Researcher: The starting design is a nanobody against a bacterial DUF5678 domain-containing protein. How does it sit on the target?

Target sequence: MDKDDLWIVEHFSELVTKHAGKYVAVVNETLVAVGNSGKEVEAKARELEPNKMPSVLRVPREQDMACLL

Starting nanobody: QVQLVESGGGVVQAGGSLRLSCAASGSDFSTQLMAWYRQAPGNVRRLVAAILPRSGRTNYEDSVRGRFTISRDNAENTVSLQMNSLKPEDTAIYYCNVLQVVRGELRPSDSWGQGTQVTVSS

Modelled complex:
């Protein structure tokens, strides 16, 4: 498992609590962007680390978790 | 690569109980978000329960909340599903899986086991 994807899994509860319905980007095990589209947060993360592929997640809302999680 | 083996299914009367087990092999079980899914005849696989790797916090589909309990044993690399107060609509093939981030979505891996059949008679 990619370390940034692992970070997302381990912090998933906090992401849902703080950023429900938003996109997040993680690079170097750090949340570096939150926004309204995957392209937006990827672009912000690449500005900080141009040579690394960020892990991007669309954070579900609590009501979505029973259908997906 | 993870391999998953489900067991513990069977035929039970409504109101009865079963305990399912999932043996996971491969790397890093203790860091994996584990889940149980079920597939009723003619339907898609749907999430039943999930358990977080660090906190052990659990999530359940509304129809099973209060009746089913997911648990994990990181020393034995197993995840279990205790099913109480079973109903005919719980009849399905039950699968365990790991949830991963894929293309911006949290989704089950493509590595499904054979599943274990649960049949609840009225």
């Amino acid at each position: 498992m990619d370390k940034d994807d692992l970070w997302i899994v381990e912090h998933f509860s906090e992401l849902v609590t703080k950023h429900a319905g938003k996109y997040v980007a993680v690079v170097n095990e750090t949340l570096v962007a939150v926004g309204n589209s995957g392209k937006e947060v990827e672009a912000k993360a690449r500005e900080l680390e141009p040579n690394k592929m960020p892990s991007v997640l669309r954070v579900p809302r609590e009501q979505d978790m029973a259908c997906l999680l | 690569q993870v391999q998953l083996v489900e067991s513990g299914g069977g035929v039970v009367q409504a109101g009865g109980s079963l305990r399912l087990s999932c043996a996971a092999s491969g790397s890093d079980f203790s860091t994996q978000l584990m889940a149980w899914y079920r597939q009723a005849p003619g339907n898609v696989r749907r999430l039943v329960a999930a358990i977080l790797p660090r906190s052990g916090r659990t999530n359940y589909e509304d129809s099973v909340r209060g009746r089913f309990t997911i648990s994990r044993d990181n020393a034995e690399n197993t995840v279990s599903l205790q099913m109480n107060s079973l109903k005919p609509e719980d009849t399905a093939i039950y699968y365990c899986n790991v949830l991963q981030v894929v293309r911006g979505e949290l989704r089950p891996s493509d590595s499904w086991g054979q599943g274990t059949q649960v049949t609840v008679s009225s």

Modeller: It has no reliable placement, so its contacts are unknown. All structures and binding effects here are computed, not measured. Numbering runs sequentially along each chain, without an antibody scheme.

Researcher: What happens with binder leucine 106 to tyrosine, in CDR3?

Modeller: Leu106 has no contacts we can trust, and the substitution is predicted to weaken binding. The mutant is also unplaced, leaving no structural explanation. The starting design remains the running best.

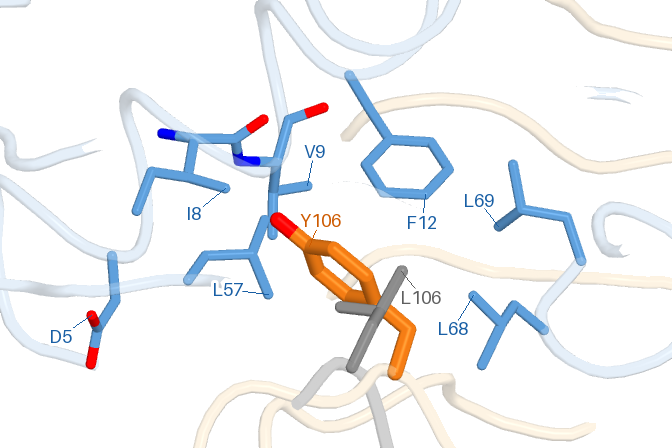
Leucine 106 to tyrosine with target Ile8, Val9, Phe12 and Leu57; in close-ups the old side chain is gray, the new one orange and the target's residues blue. Dashes in these pictures mark polar contacts in a single prediction; a bond that most other predictions lack is treated as absent in the text.

Researcher: And serine 55 to asparagine, in CDR2?

Modeller: Ser55 has no known partner. Predicted affinity is essentially unchanged. Asn55 grazes target Glu10, apparently too lightly to matter, and the substitution is not kept.

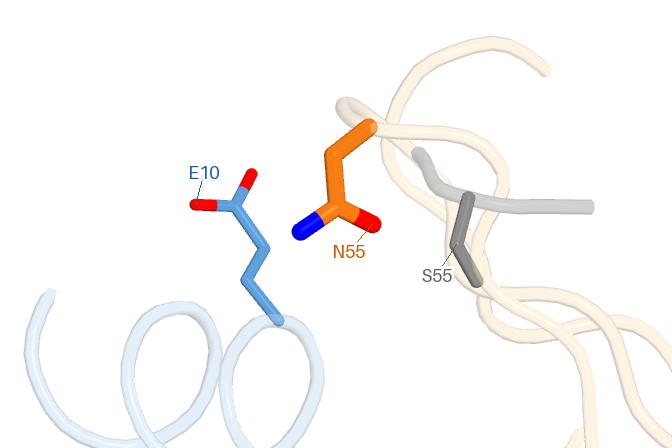
Serine 55 to asparagine, with target Glu10.

Researcher: What about leucine 33 to isoleucine, in CDR1?

Modeller: Leu33's contacts are uncertain too. This mutant is predicted to destabilize the complex and is dropped. Isoleucine is equally hydrophobic but branches closer to the backbone; without a dependable pose, I cannot say whether that matters.

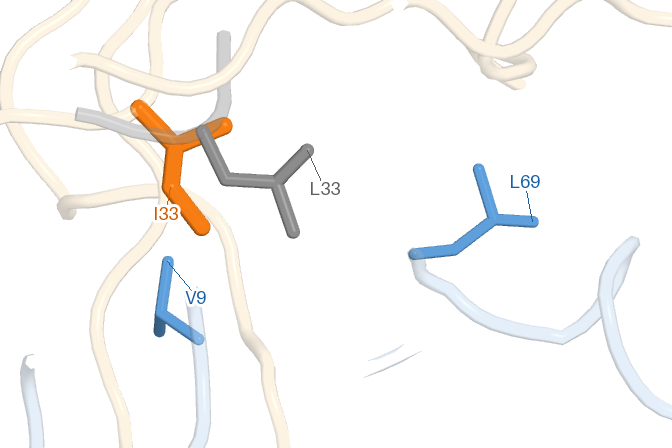
Leucine 33 to isoleucine, with target Val9 and Leu69.

Researcher: Suppose leucine 33 to isoleucine comes with valine 101 to tryptophan, in CDR3.

Modeller: Neither original residue has an established contact. Predicted affinity decreases, and the binder still does not settle. Ile33 is unfavorable by itself, so the bulky tryptophan cannot be singled out. Neither is kept.

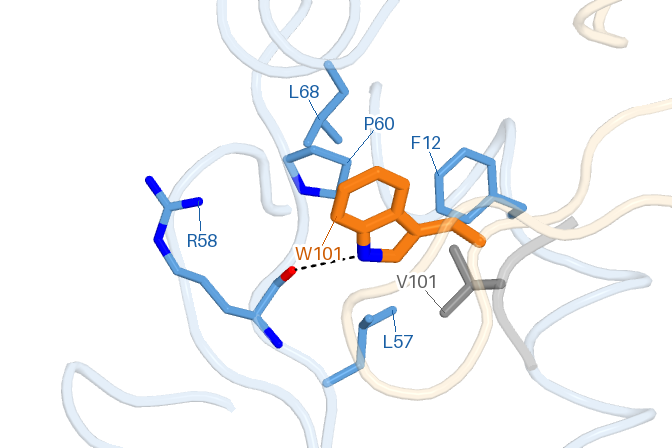
Valine 101 to tryptophan, with the old binder laid onto the new pose and target Phe12, Leu57 and Arg58.

Researcher: How does proline 53 to methionine fare, in CDR2?

Modeller: What Pro53 touches is unresolved. The substitution is predicted to weaken binding, so the proline stays. Methionine could loosen the loop, but the mutant's placement is too uncertain to support an explanation.

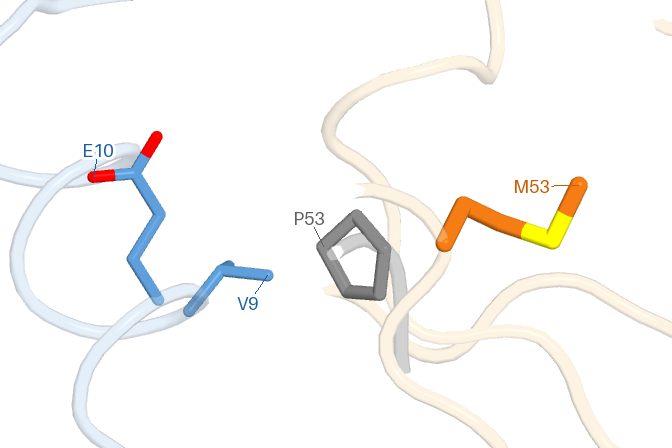
Proline 53 to methionine, with target Val9 and Glu10.

Researcher: And arginine 57 to leucine in CDR2, together with leucine 106 to serine?

Modeller: Neither has a defined partner beforehand. The pair is predicted to destabilize the complex and is discarded. It removes a positive charge and trades hydrophobic groups between loops, but the pose remains undefined and the effects cannot be separated.

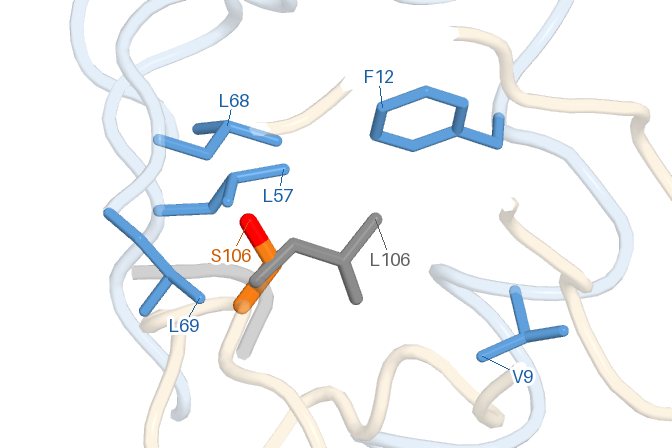
Leucine 106 to serine, with target Val9, Phe12 and Leu57.

Researcher: What does glycine 104 to aspartate do in CDR3?

Modeller: Gly104 has no assignable contact. Predicted affinity decreases, and the starting design is still the running best. Aspartate adds negative charge and restricts the backbone, though no credible pose shows whether either is responsible.

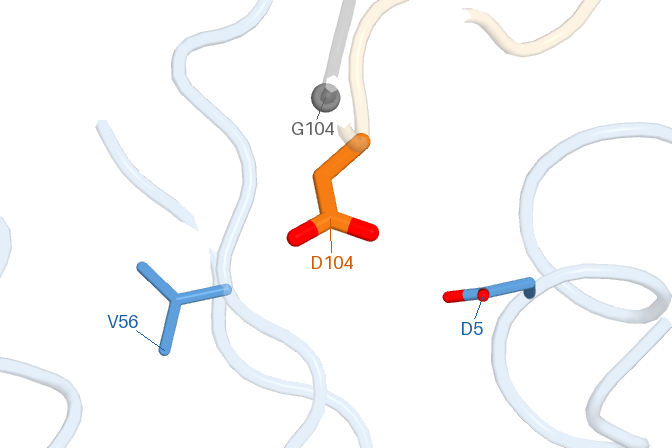
Glycine 104 to aspartate, with the old binder laid onto the new pose and target Asp5 and Val56.

Researcher: What about threonine 31 to arginine, in CDR1?

Modeller: Thr31 likewise has no known partner. The substitution is predicted to strengthen binding, and this mutant becomes the running best. The binder now takes a defined position, with Arg31 lying against Leu6 and Glu10 on a target helix and forming a salt bridge to Glu10. Arginine probably suits this spot because its long hydrocarbon stem can cover the leucine while its charged tip pairs with the glutamate.

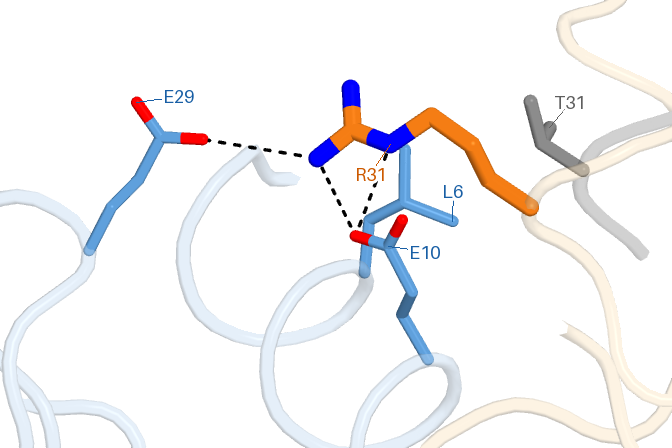
Threonine 31 to arginine, with target Leu6, Glu10 and Glu29.

Researcher: With Arg31 in place, what does valine 101 to isoleucine do?

Modeller: Val101 rests against target Asp5 and Ile8 on that helix. Predicted affinity stays about level. Ile101 meets the same residues, so its extra carbon seems to add little, and the running best is unchanged.

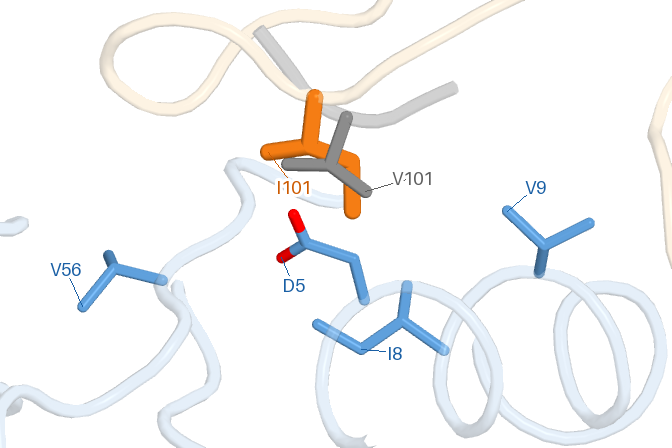
Valine 101 to isoleucine, with target Asp5, Ile8, Val9 and Val56.

Researcher: And valine 101 to aspartate?

Modeller: Starting from the same contacts with Asp5 and Ile8, this is predicted to weaken binding greatly and is not kept. The binder loses its defined placement. A carboxylate here would plausibly repel target Asp5 and be poorly hydrated beside Ile8.

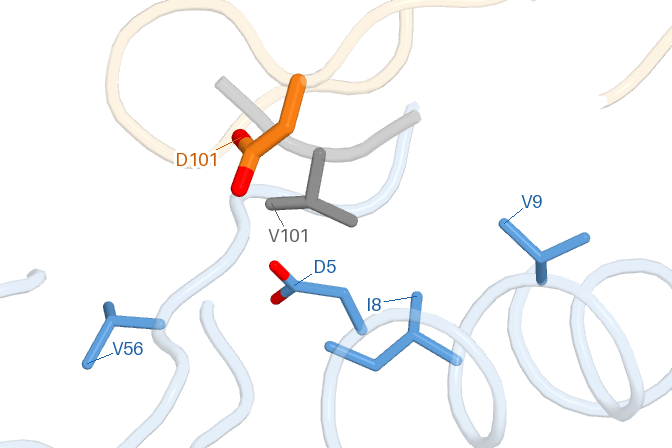
Valine 101 to aspartate, with target Asp5, Ile8, Val9 and Val56.

Researcher: And valine 101 to proline?

Modeller: This again replaces the valine touching Asp5 and Ile8. Predicted affinity increases, making this mutant the running best. Pro101 keeps both partners, while binder Asp28 gains contact with target Leu6, and binder Asn59 with target Leu68. Since isoleucine gives no benefit, the likelier explanation is that proline's ring shapes CDR3 favorably while staying compact and nonpolar.

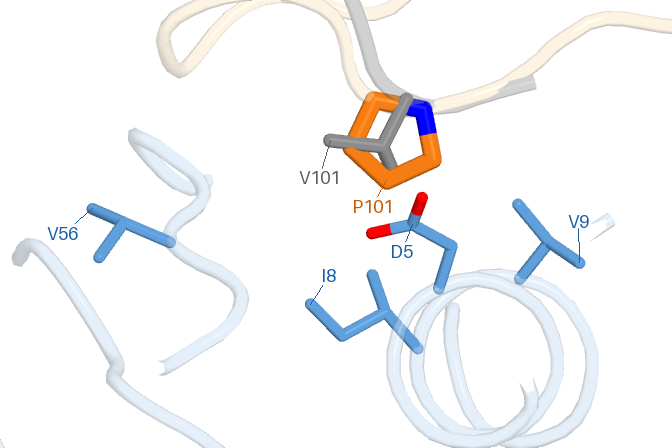
Valine 101 to proline, with target Asp5, Ile8, Val9 and Val56.

Researcher: What happens with leucine 99 to glycine, also in CDR3?

Modeller: Leu99 only brushes target Met1 and Val9. The substitution is predicted to destabilize the complex severely, so the leucine stays. Gly99 has the same faint contacts, and binder Asn59 loses target Leu68. That hardly explains so large an effect; the leucine may support the binder's own loop structure.

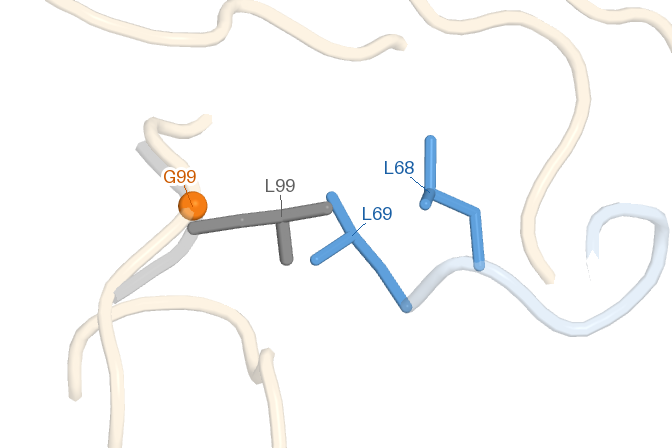
Leucine 99 to glycine, with target Leu68 and Leu69.

Researcher: What about leucine 99 to arginine?

Modeller: The leucine being replaced has just that light touch on Met1 and Val9. Predicted affinity decreases sharply, and the running best stands. The mutant has no dependable pose. Since both removing the side chain and making it long and charged are costly, this position probably needs hydrophobic bulk.

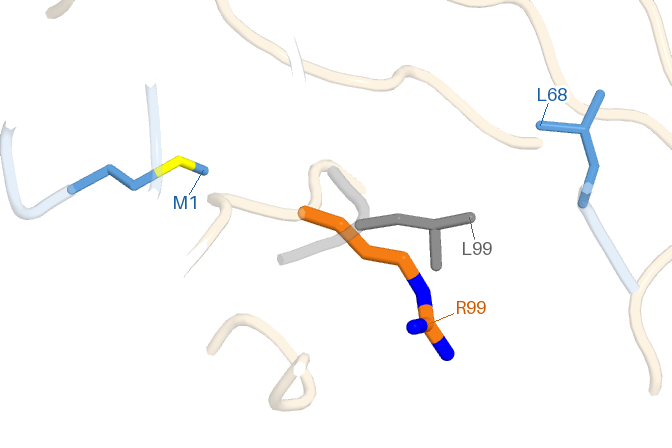
Leucine 99 to arginine, with the mutant laid onto the earlier design's pose and target Met1 and Leu68.

Researcher: How about leucine 52 to alanine with serine 55 to asparagine, both in CDR2?

Modeller: Leu52 lies against target Phe12 and Ser13, while Ser55 has no consistent partner. Together they are predicted to stabilize the complex, and both enter the running best. Ala52 only skims Ser13, and Asn55 hydrogen-bonds to it. Binder Leu33 now meets Phe12, and binder Arg57 contacts Ser13 and hydrogen-bonds to target Thr17. The contacts of binder Asn59 with Leu68 and binder Gln100 with Met1 disappear.

The smaller alanine may let CDR2 settle closer to the helix. Asn55 alone is neutral in the starting design, but that is a different background, and Ala52 is not tested alone, so the credit belongs to the pair.

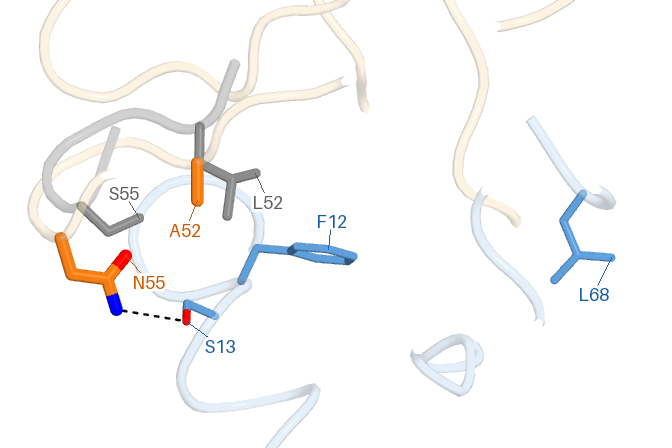
Leucine 52 to alanine and serine 55 to asparagine, with target Phe12, Ser13 and Leu68.

Researcher: What do arginine 31 to isoleucine and leucine 33 to aspartate do together?

Modeller: Arg31 covers target Leu6 and forms the salt bridge with Glu10, and Leu33 sits against Phe12. The pair is predicted to weaken binding drastically and is dropped. The placement becomes uncertain again. Losing the salt bridge and putting a charge beside an aromatic ring could each contribute, in unknown shares.

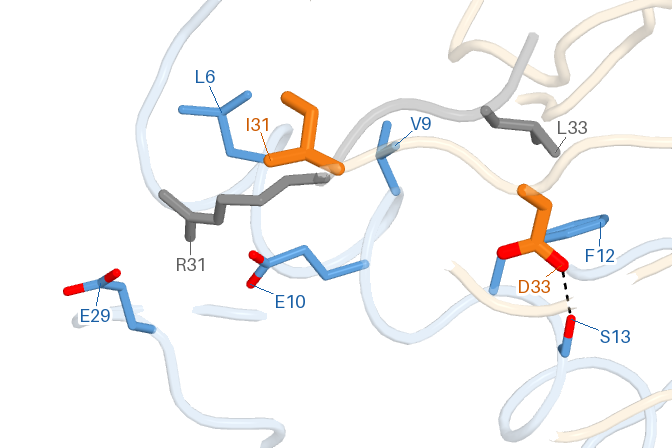
Arginine 31 to isoleucine and leucine 33 to aspartate, with target Leu6, Glu10 and Phe12.

Researcher: And proline 53 to serine with asparagine 59 to methionine, in CDR2?

Modeller: In the running best, Pro53 touches target Glu10 and Asn59 touches target Met65. Predicted affinity hardly moves, so neither substitution is kept. Ser53 hydrogen-bonds to the Glu10 backbone, and Met59 reaches Phe12 as well as Met65. Binder Arg54 also comes to rest on target His11, and binder Leu106 on target Leu57. Added contacts need not help; their benefit may be offset by the flexibility of the new residues.

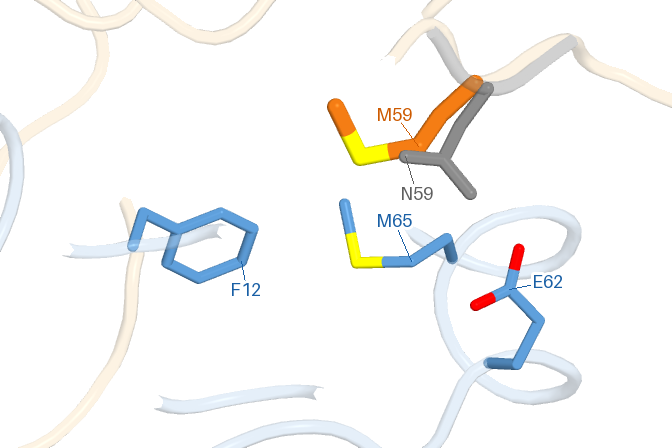
Asparagine 59 to methionine, with target Phe12, Glu62 and Met65.

Researcher: What about arginine 54 to glutamate with arginine 57 to proline, in the same loop?

Modeller: Arg54 lies along target Glu10, hydrogen-bonds to its backbone and to His11, and forms a salt bridge with Glu14. Arg57 leans on Ser13, hydrogen-bonds to its backbone and side chain and to Thr17, and pairs with Glu62. The mutant is predicted to destabilize the complex greatly and is discarded.

Glu54 finds no lasting partner, and Pro57 merely rests on Ser13. Binder Asp28 loses Leu6 and Asn55 loses its hydrogen bond, although Pro101 gains target Val9. The likely cause is a dismantled polar network, with a negative charge now near an acidic surface, but neither substitution is isolated.

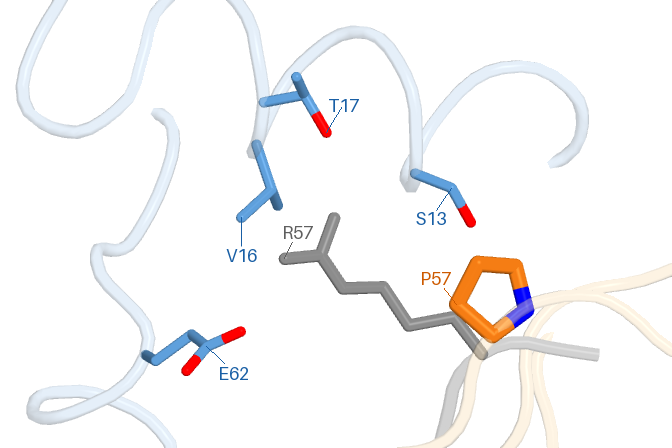
Arginine 57 to proline, with target Ser13, Val16, Thr17 and Glu62.

Researcher: Which design comes out best overall?

Modeller: The one combining threonine 31 to arginine, leucine 52 to alanine, serine 55 to asparagine and valine 101 to proline. Its predicted affinity is far above that of the starting design, and its modelled interface is well defined.

Final nanobody: QVQLVESGGGVVQAGGSLRLSCAASGSDFSRQLMAWYRQAPGNVRRLVAAIAPRNGRTNYEDSVRGRFTISRDNAENTVSLQMNSLKPEDTAIYYCNVLQPVRGELRPSDSWGQGTQVTVSS

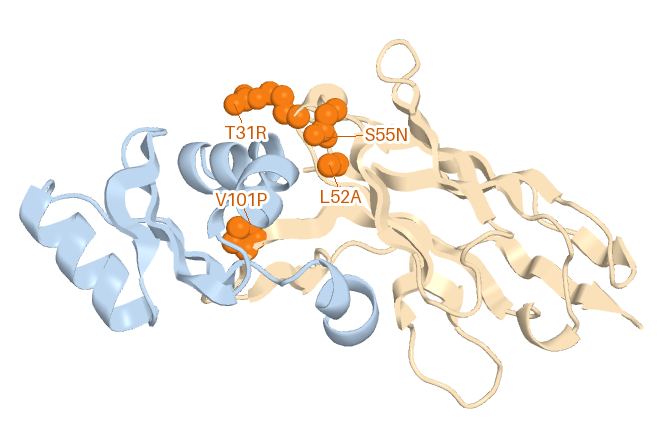
The whole final complex, with the target pale blue, the binder pale orange and the side chains that differ from the start as orange spheres.

Researcher: What does this target want from a binder?

Modeller: The predictions favor a binder that follows the helix from target Asp5 to Thr17 and meets the acidic residues with arginines: binder Arg31 at Glu10, Arg54 at Glu14, and Arg57 at Glu62 on another helix. Only Arg31's benefit is shown in isolation. Small Ala52 paired with hydrogen-bonding Asn55 suits the area around target Ser13.

They also favor nonpolar side chains, with binder Leu33 and Leu106 against target Phe12, compact Pro101 against Asp5 and Ile8, and Leu99 retained despite its slight contact. At the target's strand, Arg58 takes a backbone hydrogen bond from binder Gly104 and a salt bridge from Glu105, so an acid has a place where it meets a positive partner.

The predictions argue against aspartate at binder position 101, glycine or arginine at 99, and the paired substitutions that strip arginines from CDR1 or CDR2.